Substitutions in a minibinder against a DUF6935 domain-containing protein

Target sequence: MNLSEFKKLWDKLGTTEEGAIKCYIIGAIEYVNGNDDGEKMCAMTIPKNYLNKKGLLGPSEKYLLTHMKEQPDTPKSYLGGTPENDYAYSYDNDLVVLENKSQRGEKSSKLFIQSGGKDFPTPVRLRKNKHGYWKLFSTGSIATGVKETEDDDF

Starting binder, 78 residues: MKKVKIEDMSKEELEDLIEEGRRALGAARIMAKEKTGNPNIPYNSEEVFKIFYKIIKKQFVVNIDEEEARKLRKLVLQ

Modelled complex:
């Protein structure tokens, strides 16, 4: 996915909490798959004051993204990846949102999403900006590692 | 790259650094929980500090040493 295609996707999906989270995850997947534009994709989904003076990810967000590159199954686990399917994913998959654990407000929300590679749901805090886009104010839990792929050396 | 002392920073530079430090400390604690398996790990623990320092050192335009990073953590935690 190129940055122009991602921008169109962000314009459609970034108006909901789960759509904004999905866009961050897509940017993270692009990054771990070697697309350097993945950093810029993630940068669109977080608050501007988390960005550095060049408009790229600041130190904390960059650290989390590079951590995921060392464990690339982590972001894939939110879009269909599991240890059983070797973390096969699709951008057509929706996030699994645990609505009974989540809190949705008019301009501030805390969602819990399910990873296919973790036992516990992942919390994500968001706020809606004045243009109607939701921005991720917490991304650290998204970046925590997942279970290893199942052994298939039979 | 020259080492930078927090005491020599302008008010604006220091405020920016504290905000970056706050985010870095939050990220560091989440990663420390993962690494140690301790969900109640304190923000001021050495495990959290080690990751915090990696984030701060790797990111900076300026060279900040461990002593200055501990001062920054103290400012963030107050």
């Amino acid at each position: 996915m190129n940055l122009s295609e991602f921008k169109k996707l962000w314009d459609k999906l970034g108006t909901t909490e789960e759509g904004a989270i999905k866009c961050y995850i897509i940017g993270a997947i692009e990054y771990v798959n070697g697309n350097d534009d993945g950093e810029k994709m993630c940068a669109m989904t977080i608050p501007k004051n988390y960005l550095n003076k060049k408009g790229l990810l600041g130190p904390s967000e960059k650290y989390l993204l590079t951590h995921m590159k060392e464990q690339p199954d982590t972001p894939k686990s939110y879009l269909g990846g599991t240890p059983e399917n070797d973390y096969a994913y699709s951008y057509d998959n929706d996030l699994v949102v645990l609505e009974n654990k989540s809190q949705r407000g008019e301009k501030s929300s805390k969602l819990f999403i399910q990873s296919g590679g973790k036992d516990f749901p992942t919390p994500v805090r968001l706020r809606k900006n004045k243009h109607g886009y939701w921005k991720l104010f917490s991304t650290g839990s998204i970046a925590t590692g997942v279970k290893e792929t199942e052994d298939d050396d039979f | 790259m020259k080492k930078v002392k927090i005491e020599d920073m302008s008010k604006e530079e220091l405020e920016d650094l504290i905000e970056e430090g706050r985010r870095a400390l939050g990220a560091a604690r989440i990663m420390a929980k993962e690494k140690t398996g301790n969900p109640n790990i304190p923000y001021n623990s050495e495990e959290v500090f080690k990751i915090f320092y990696k984030i701060i050192k790797k990111q900076f335009v300026v060279n900040i040493d461990e002593e200055e990073a501990r001062k920054l953590r103290k400012l963030v935690l107050q």

Nothing was tested at the bench; all structures and effects on binding are a model's predictions.

The first candidate, Arg23→Tyr in binder helix 1, was inferior to the starting design by the score. Arginine had hydrogen-bonded to the backbone of target Asn49 and rested against Tyr50. The variant could not be placed reliably, perhaps because a rigid ring cannot mimic arginine's flexible reach. The starting design remained the reference.

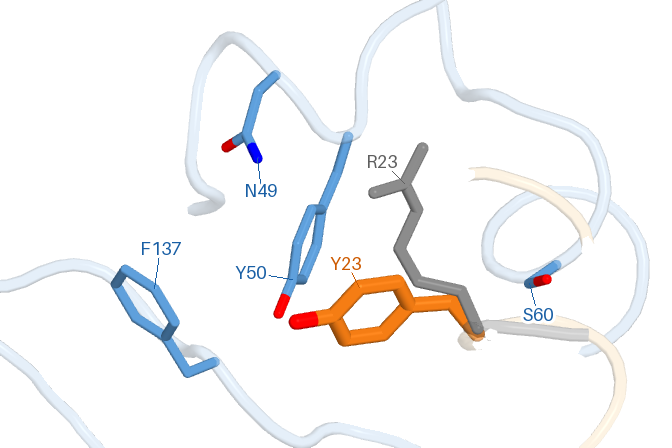
Arg23→Tyr overlaid on the earlier pose near target Asn49 and Tyr50, with the old side chain gray, the new one orange and target residues blue. Here and below, any dashes link polar atoms that lie close in one sampled model; the text counts only contacts that most of the models share.

Glu20→Asn, also in helix 1, was predicted to be deleterious. Glutamate had lain against target Pro59, and the shorter, neutral amide left the binding mode uncertain. Either length or charge may have mattered.

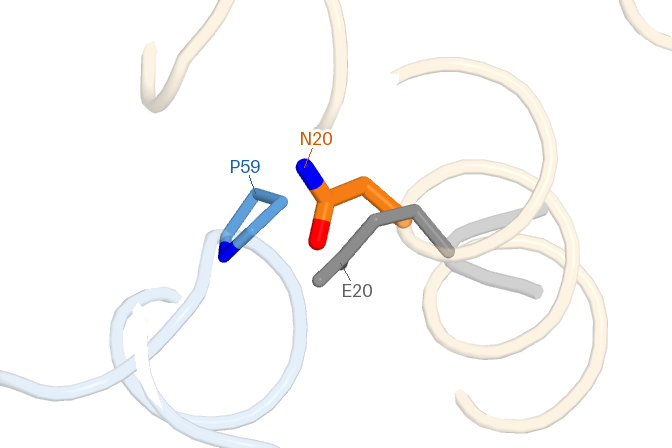
Glu20→Asn beside target Pro59.

Glu20→Phe made the binder less likely to bind, by the model. Aromatic rings often stack well on proline, but replacing the glutamate beside target Pro59 with one yielded no dependable complex.

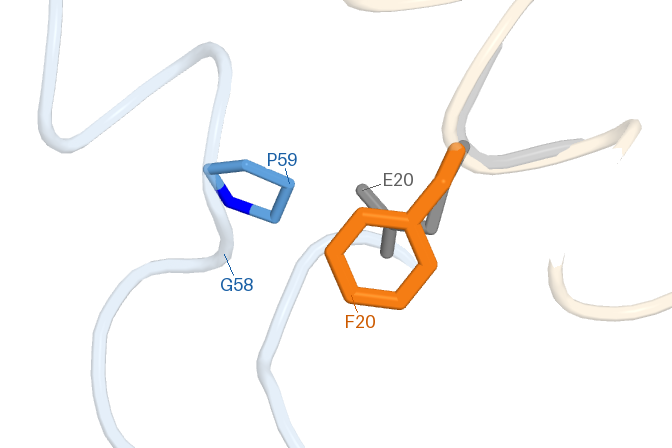
Glu20→Phe overlaid on the earlier pose near target Gly58 and Pro59.

Gly26→Glu, in helix 1, was predicted to stabilize the complex. Glycine had made no consistent contact, whereas glutamate formed a salt bridge with target Arg125. Replacing a glycine may also have steadied the helix. This candidate became the reference.

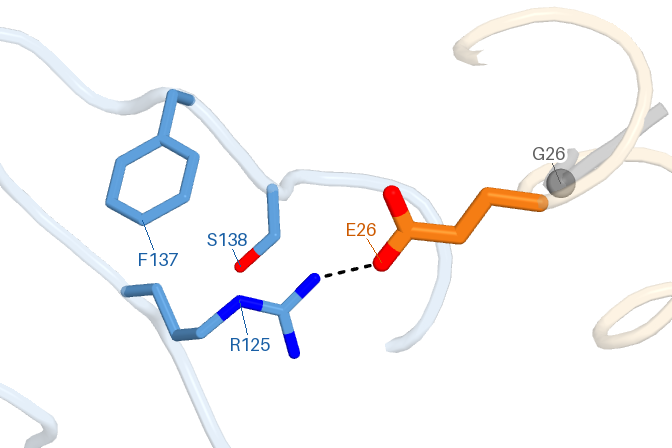
Gly26→Glu with target Arg125, Phe137 and Ser138.

With Arg23→Asp, the modelled interface deteriorated sharply. The reference's arginine leaned on target Tyr50, while the variant had no trustworthy placement. A short, negative side chain probably cannot cover that ring as arginine does.

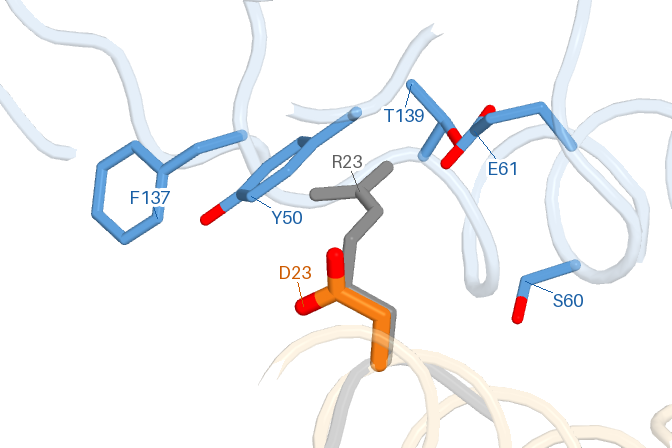
Arg23→Asp overlaid on the earlier pose near target Tyr50, Ser60 and Glu61.

Gln59→Ile, in a binder loop, was far inferior by the score. Glutamine had contacted target Lys62 in this reference, and with isoleucine the model settled on no clear arrangement. A polar side chain may suit this spot better than a hydrophobic one.

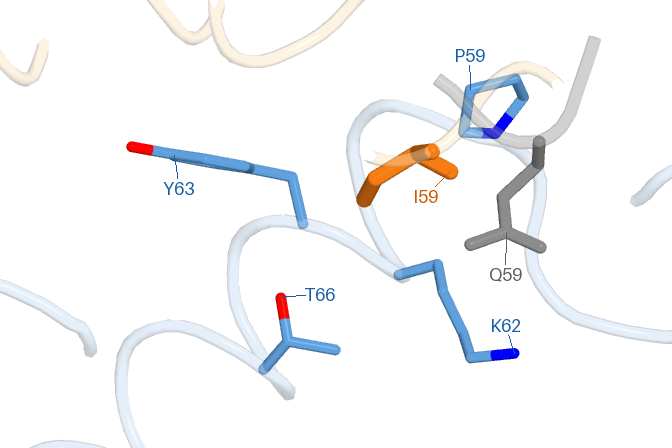
Gln59→Ile near target Pro59, Lys62 and Tyr63.

Glu20→Tyr was predicted to be strongly deleterious. Glutamate's contact with target Pro59 gave way to an uncertain complex. Alongside asparagine and phenylalanine, this suggested a preference for a flexible acidic residue, although the contact alone did not explain why.

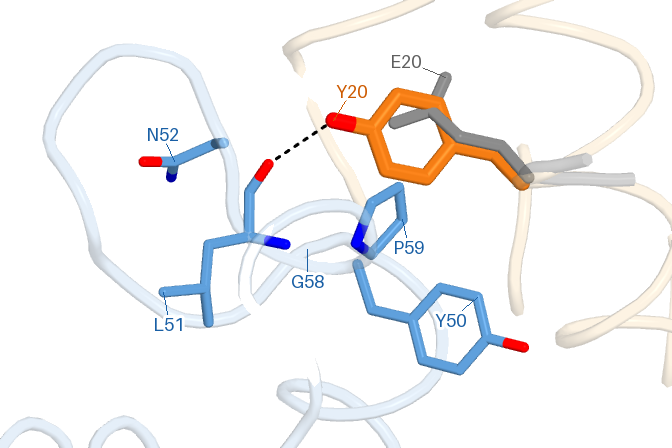
Glu20→Tyr near target Tyr50, Gly58 and Pro59.

Glu26→Gln was predicted to destabilize the complex, and its geometry could not be established. Glutamine has nearly glutamate's shape but cannot form the salt bridge with target Arg125, so the negative charge was probably important.

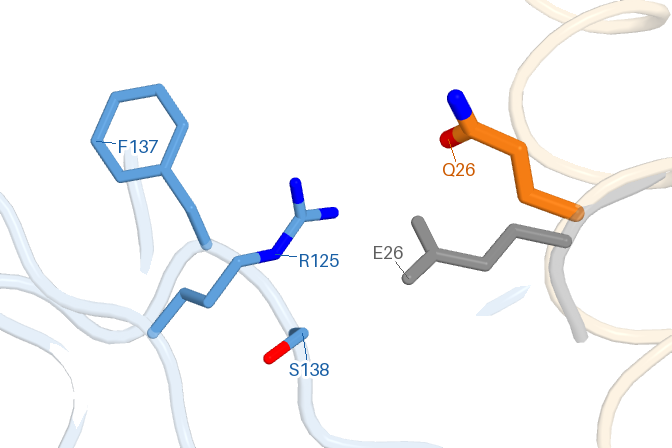
Glu26→Gln with target Arg125, Phe137 and Ser138.

Phe60→Glu, in the binder loop, was far superior by the score. Phenylalanine had found no lasting partner, but glutamate lay against target Asn52 and hydrogen-bonded to it. Binder Met31 also gained contact with target Tyr63, while binder Gln59 left target Lys62. A carboxylate plausibly suited this polar target loop better than a hydrophobic ring. The substitution joined Glu26 in the reference.

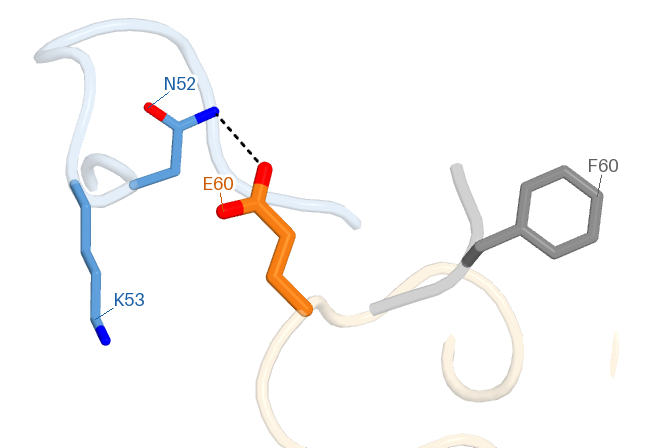
Phe60→Glu near target Asn52 and Lys53, with the old binder overlaid on the new pose.

Asp16→Glu, in helix 1, was predicted to be beneficial. Neither residue touched the target consistently, although binder Glu60 gained a hydrogen bond to the backbone of target Lys53. Glutamate favors helices more than aspartate does, so the benefit may have been indirect. It too was carried forward.

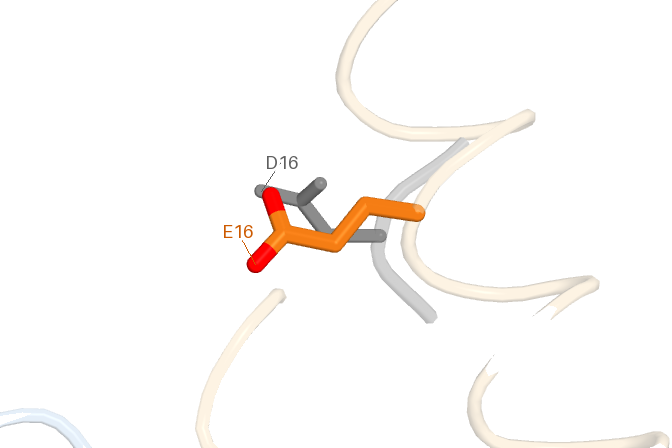
Asp16→Glu, with no target residue close enough to be drawn.

Val61→Asp, in the binder loop, was inferior to this new reference by the score. Neither side chain engaged the target steadily. Binder Gln59 gained contact with target Pro59, but neighboring Glu60 lost its bond to the target Lys53 backbone, suggesting an unhelpful shift of the loop.

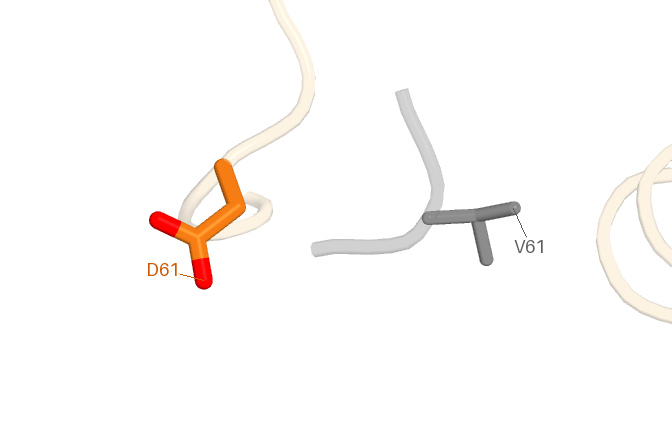
Val61→Asp with the old binder overlaid on the new pose and no target residue close enough to be drawn.

Lys54→Asp, in helix 2, left the binder much less likely to bind, by the model. Lysine had no regular partner on the target, and aspartate added a hydrogen bond to target Tyr63, while binder Gln59 met target Pro59. However, binder Met31 lost target Tyr63, Ile55 lost target Ser60, and Glu60 lost the target Lys53 backbone. The new bond apparently did not repay the disturbance around it.

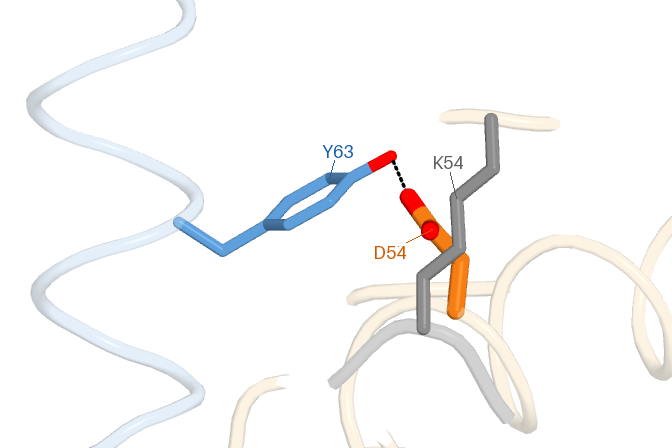
Lys54→Asp beside target Tyr63.

The modelled interface deteriorated greatly with Glu34→Ser, in helix 1. Glutamate had hydrogen-bonded to target His67 and the Gly145 backbone; serine, probably too short to reach them, merely rested on target Thr144. Binder Glu60 also lost its bond to target Lys53. New contacts from binder Pro39 to target Phe120 and binder Gln59 to target Pro59 did not compensate.

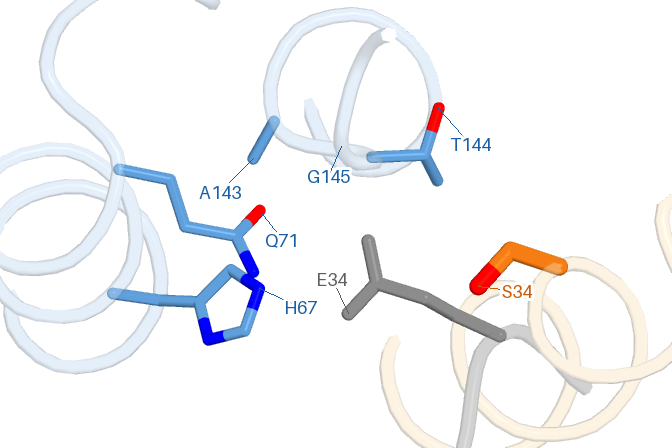
Glu34→Ser near target His67, Thr144 and Gly145.

Arg23→Glu was predicted to destabilize the complex severely. Arginine's contact with target Tyr50 was replaced by no credible arrangement. Both acids had now fared much worse than their references, which suggested that negative charge is unwelcome here, possibly because target Glu61 lies nearby.

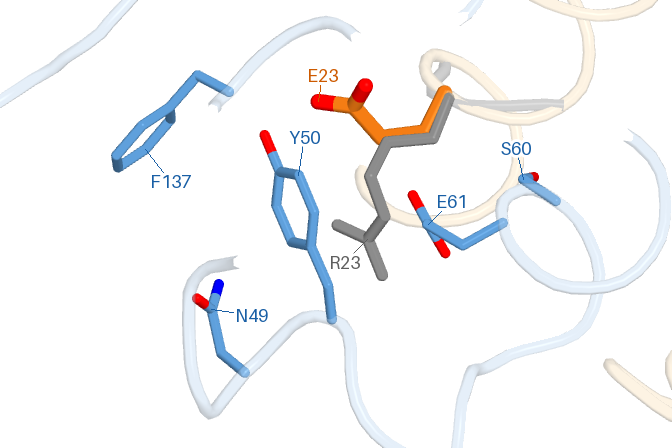
Arg23→Glu overlaid on the earlier pose near target Tyr50 and Glu61.

Gln59→Met, in the binder loop, was predicted to be deleterious. Old and new side chains alike only grazed target Pro59, so the contacts did not explain the result. As with isoleucine, losing polarity may have been the cost.

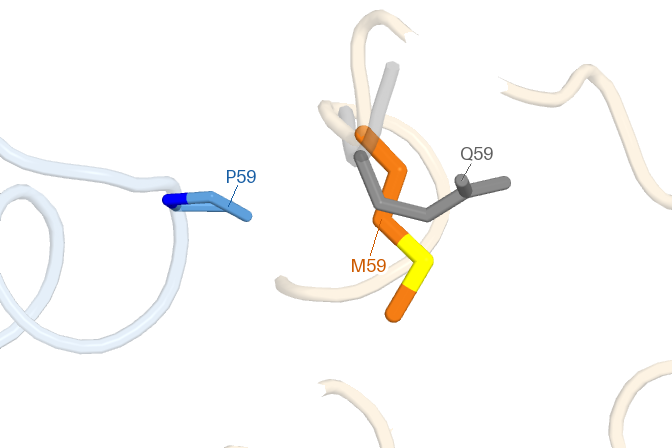
Gln59→Met beside target Pro59.

Ala27→Pro, in helix 1, proved inferior by the score. Proline kept alanine's contact with target Leu64, and binder Arg23 even gained hydrogen bonds, to the target Asn49 backbone and, through its own backbone, to target Ser60. The penalty more likely arose within the helix, since proline lacks the amide hydrogen that helical bonding needs.

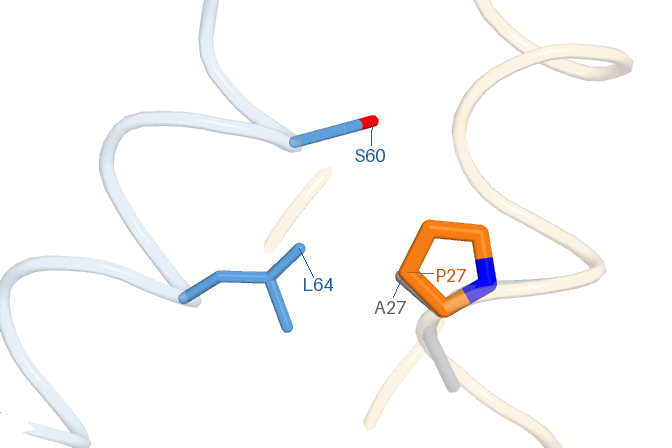
Ala27→Pro near target Ser60 and Leu64.

Ile55→Phe, in helix 2, was predicted to be highly deleterious. Isoleucine had fitted against target Pro59, Ser60 and Tyr63, whereas the variant could not be positioned with any certainty. The larger, flat ring may have crowded a snug site.

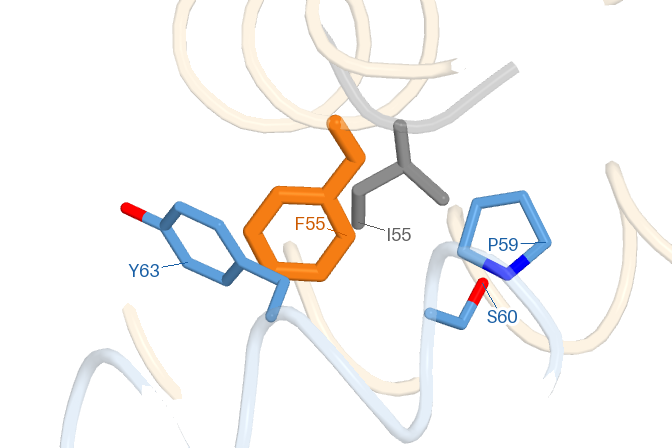
Ile55→Phe with target Pro59, Ser60 and Tyr63.

With Met31→Asn, in helix 1, the binder was far less likely to bind, by the model. Methionine had nestled among target Tyr63, Leu64, His67, Ala143 and Thr144, and no reliable complex emerged without it. A short, polar amide presumably could not fill this largely hydrophobic pocket.

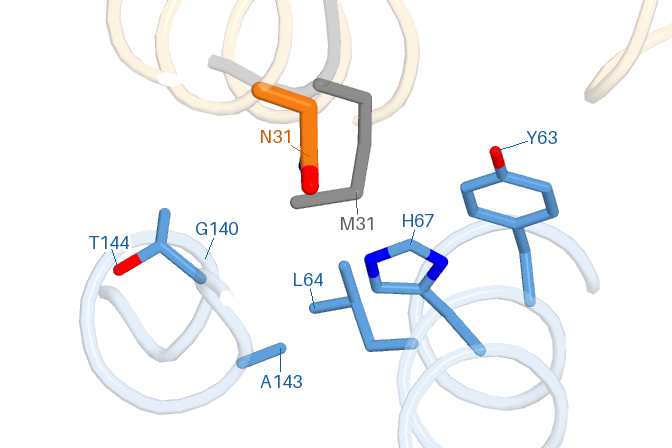
Met31→Asn among target Tyr63, Leu64, His67, Ala143 and Thr144.

The best design overall combined Gly26→Glu, Phe60→Glu and Asp16→Glu. It was far superior to the start by the score, and its interface was modelled with confidence.

Final sequence: MKKVKIEDMSKEELEELIEEGRRALEAARIMAKEKTGNPNIPYNSEEVFKIFYKIIKKQEVVNIDEEEARKLRKLVLQ

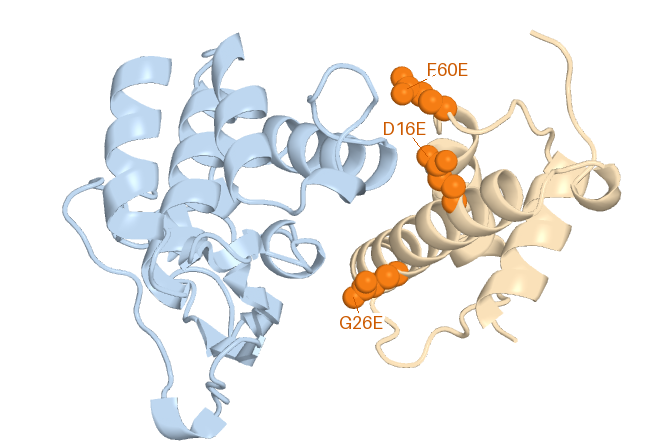
The final complex, with the target pale blue, the binder pale orange and side chains that differ from the start as orange spheres.

The predictions favored a nonpolar center on the binder: long, flexible Met31 in the pocket by target Tyr63 and Leu64, aliphatic Ile55 against target Pro59, Ser60 and Tyr63, and helix-friendly Ala27 against target Leu64. Binder Ile30 on target Gly140, Ile51 on target Tyr63 and the Ala24 backbone bond to target Ser60 also contributed contacts, but were never varied.

Around that center, the model preferred long, charged binder side chains: Arg23 against target Tyr50, Glu34 reaching target His67 and the Gly145 backbone, and Glu60 at the target's Asn52–Lys53 loop. Glutamate was also favored at binder position 16, away from the target, and at 20 and 26, although the earlier contacts of these last two, with target Pro59 and Arg125, were not evident in the final model.

On the binder, the predictions argued against acids or tyrosine at 23, aromatics or asparagine at 20, hydrophobic residues at 59, short polar ones at 31 and 34, proline at 27, phenylalanine at 55, and aspartate at 54 or 61. An added hydrogen bond was no guarantee of a predicted gain when existing packing or the helix itself was put at risk.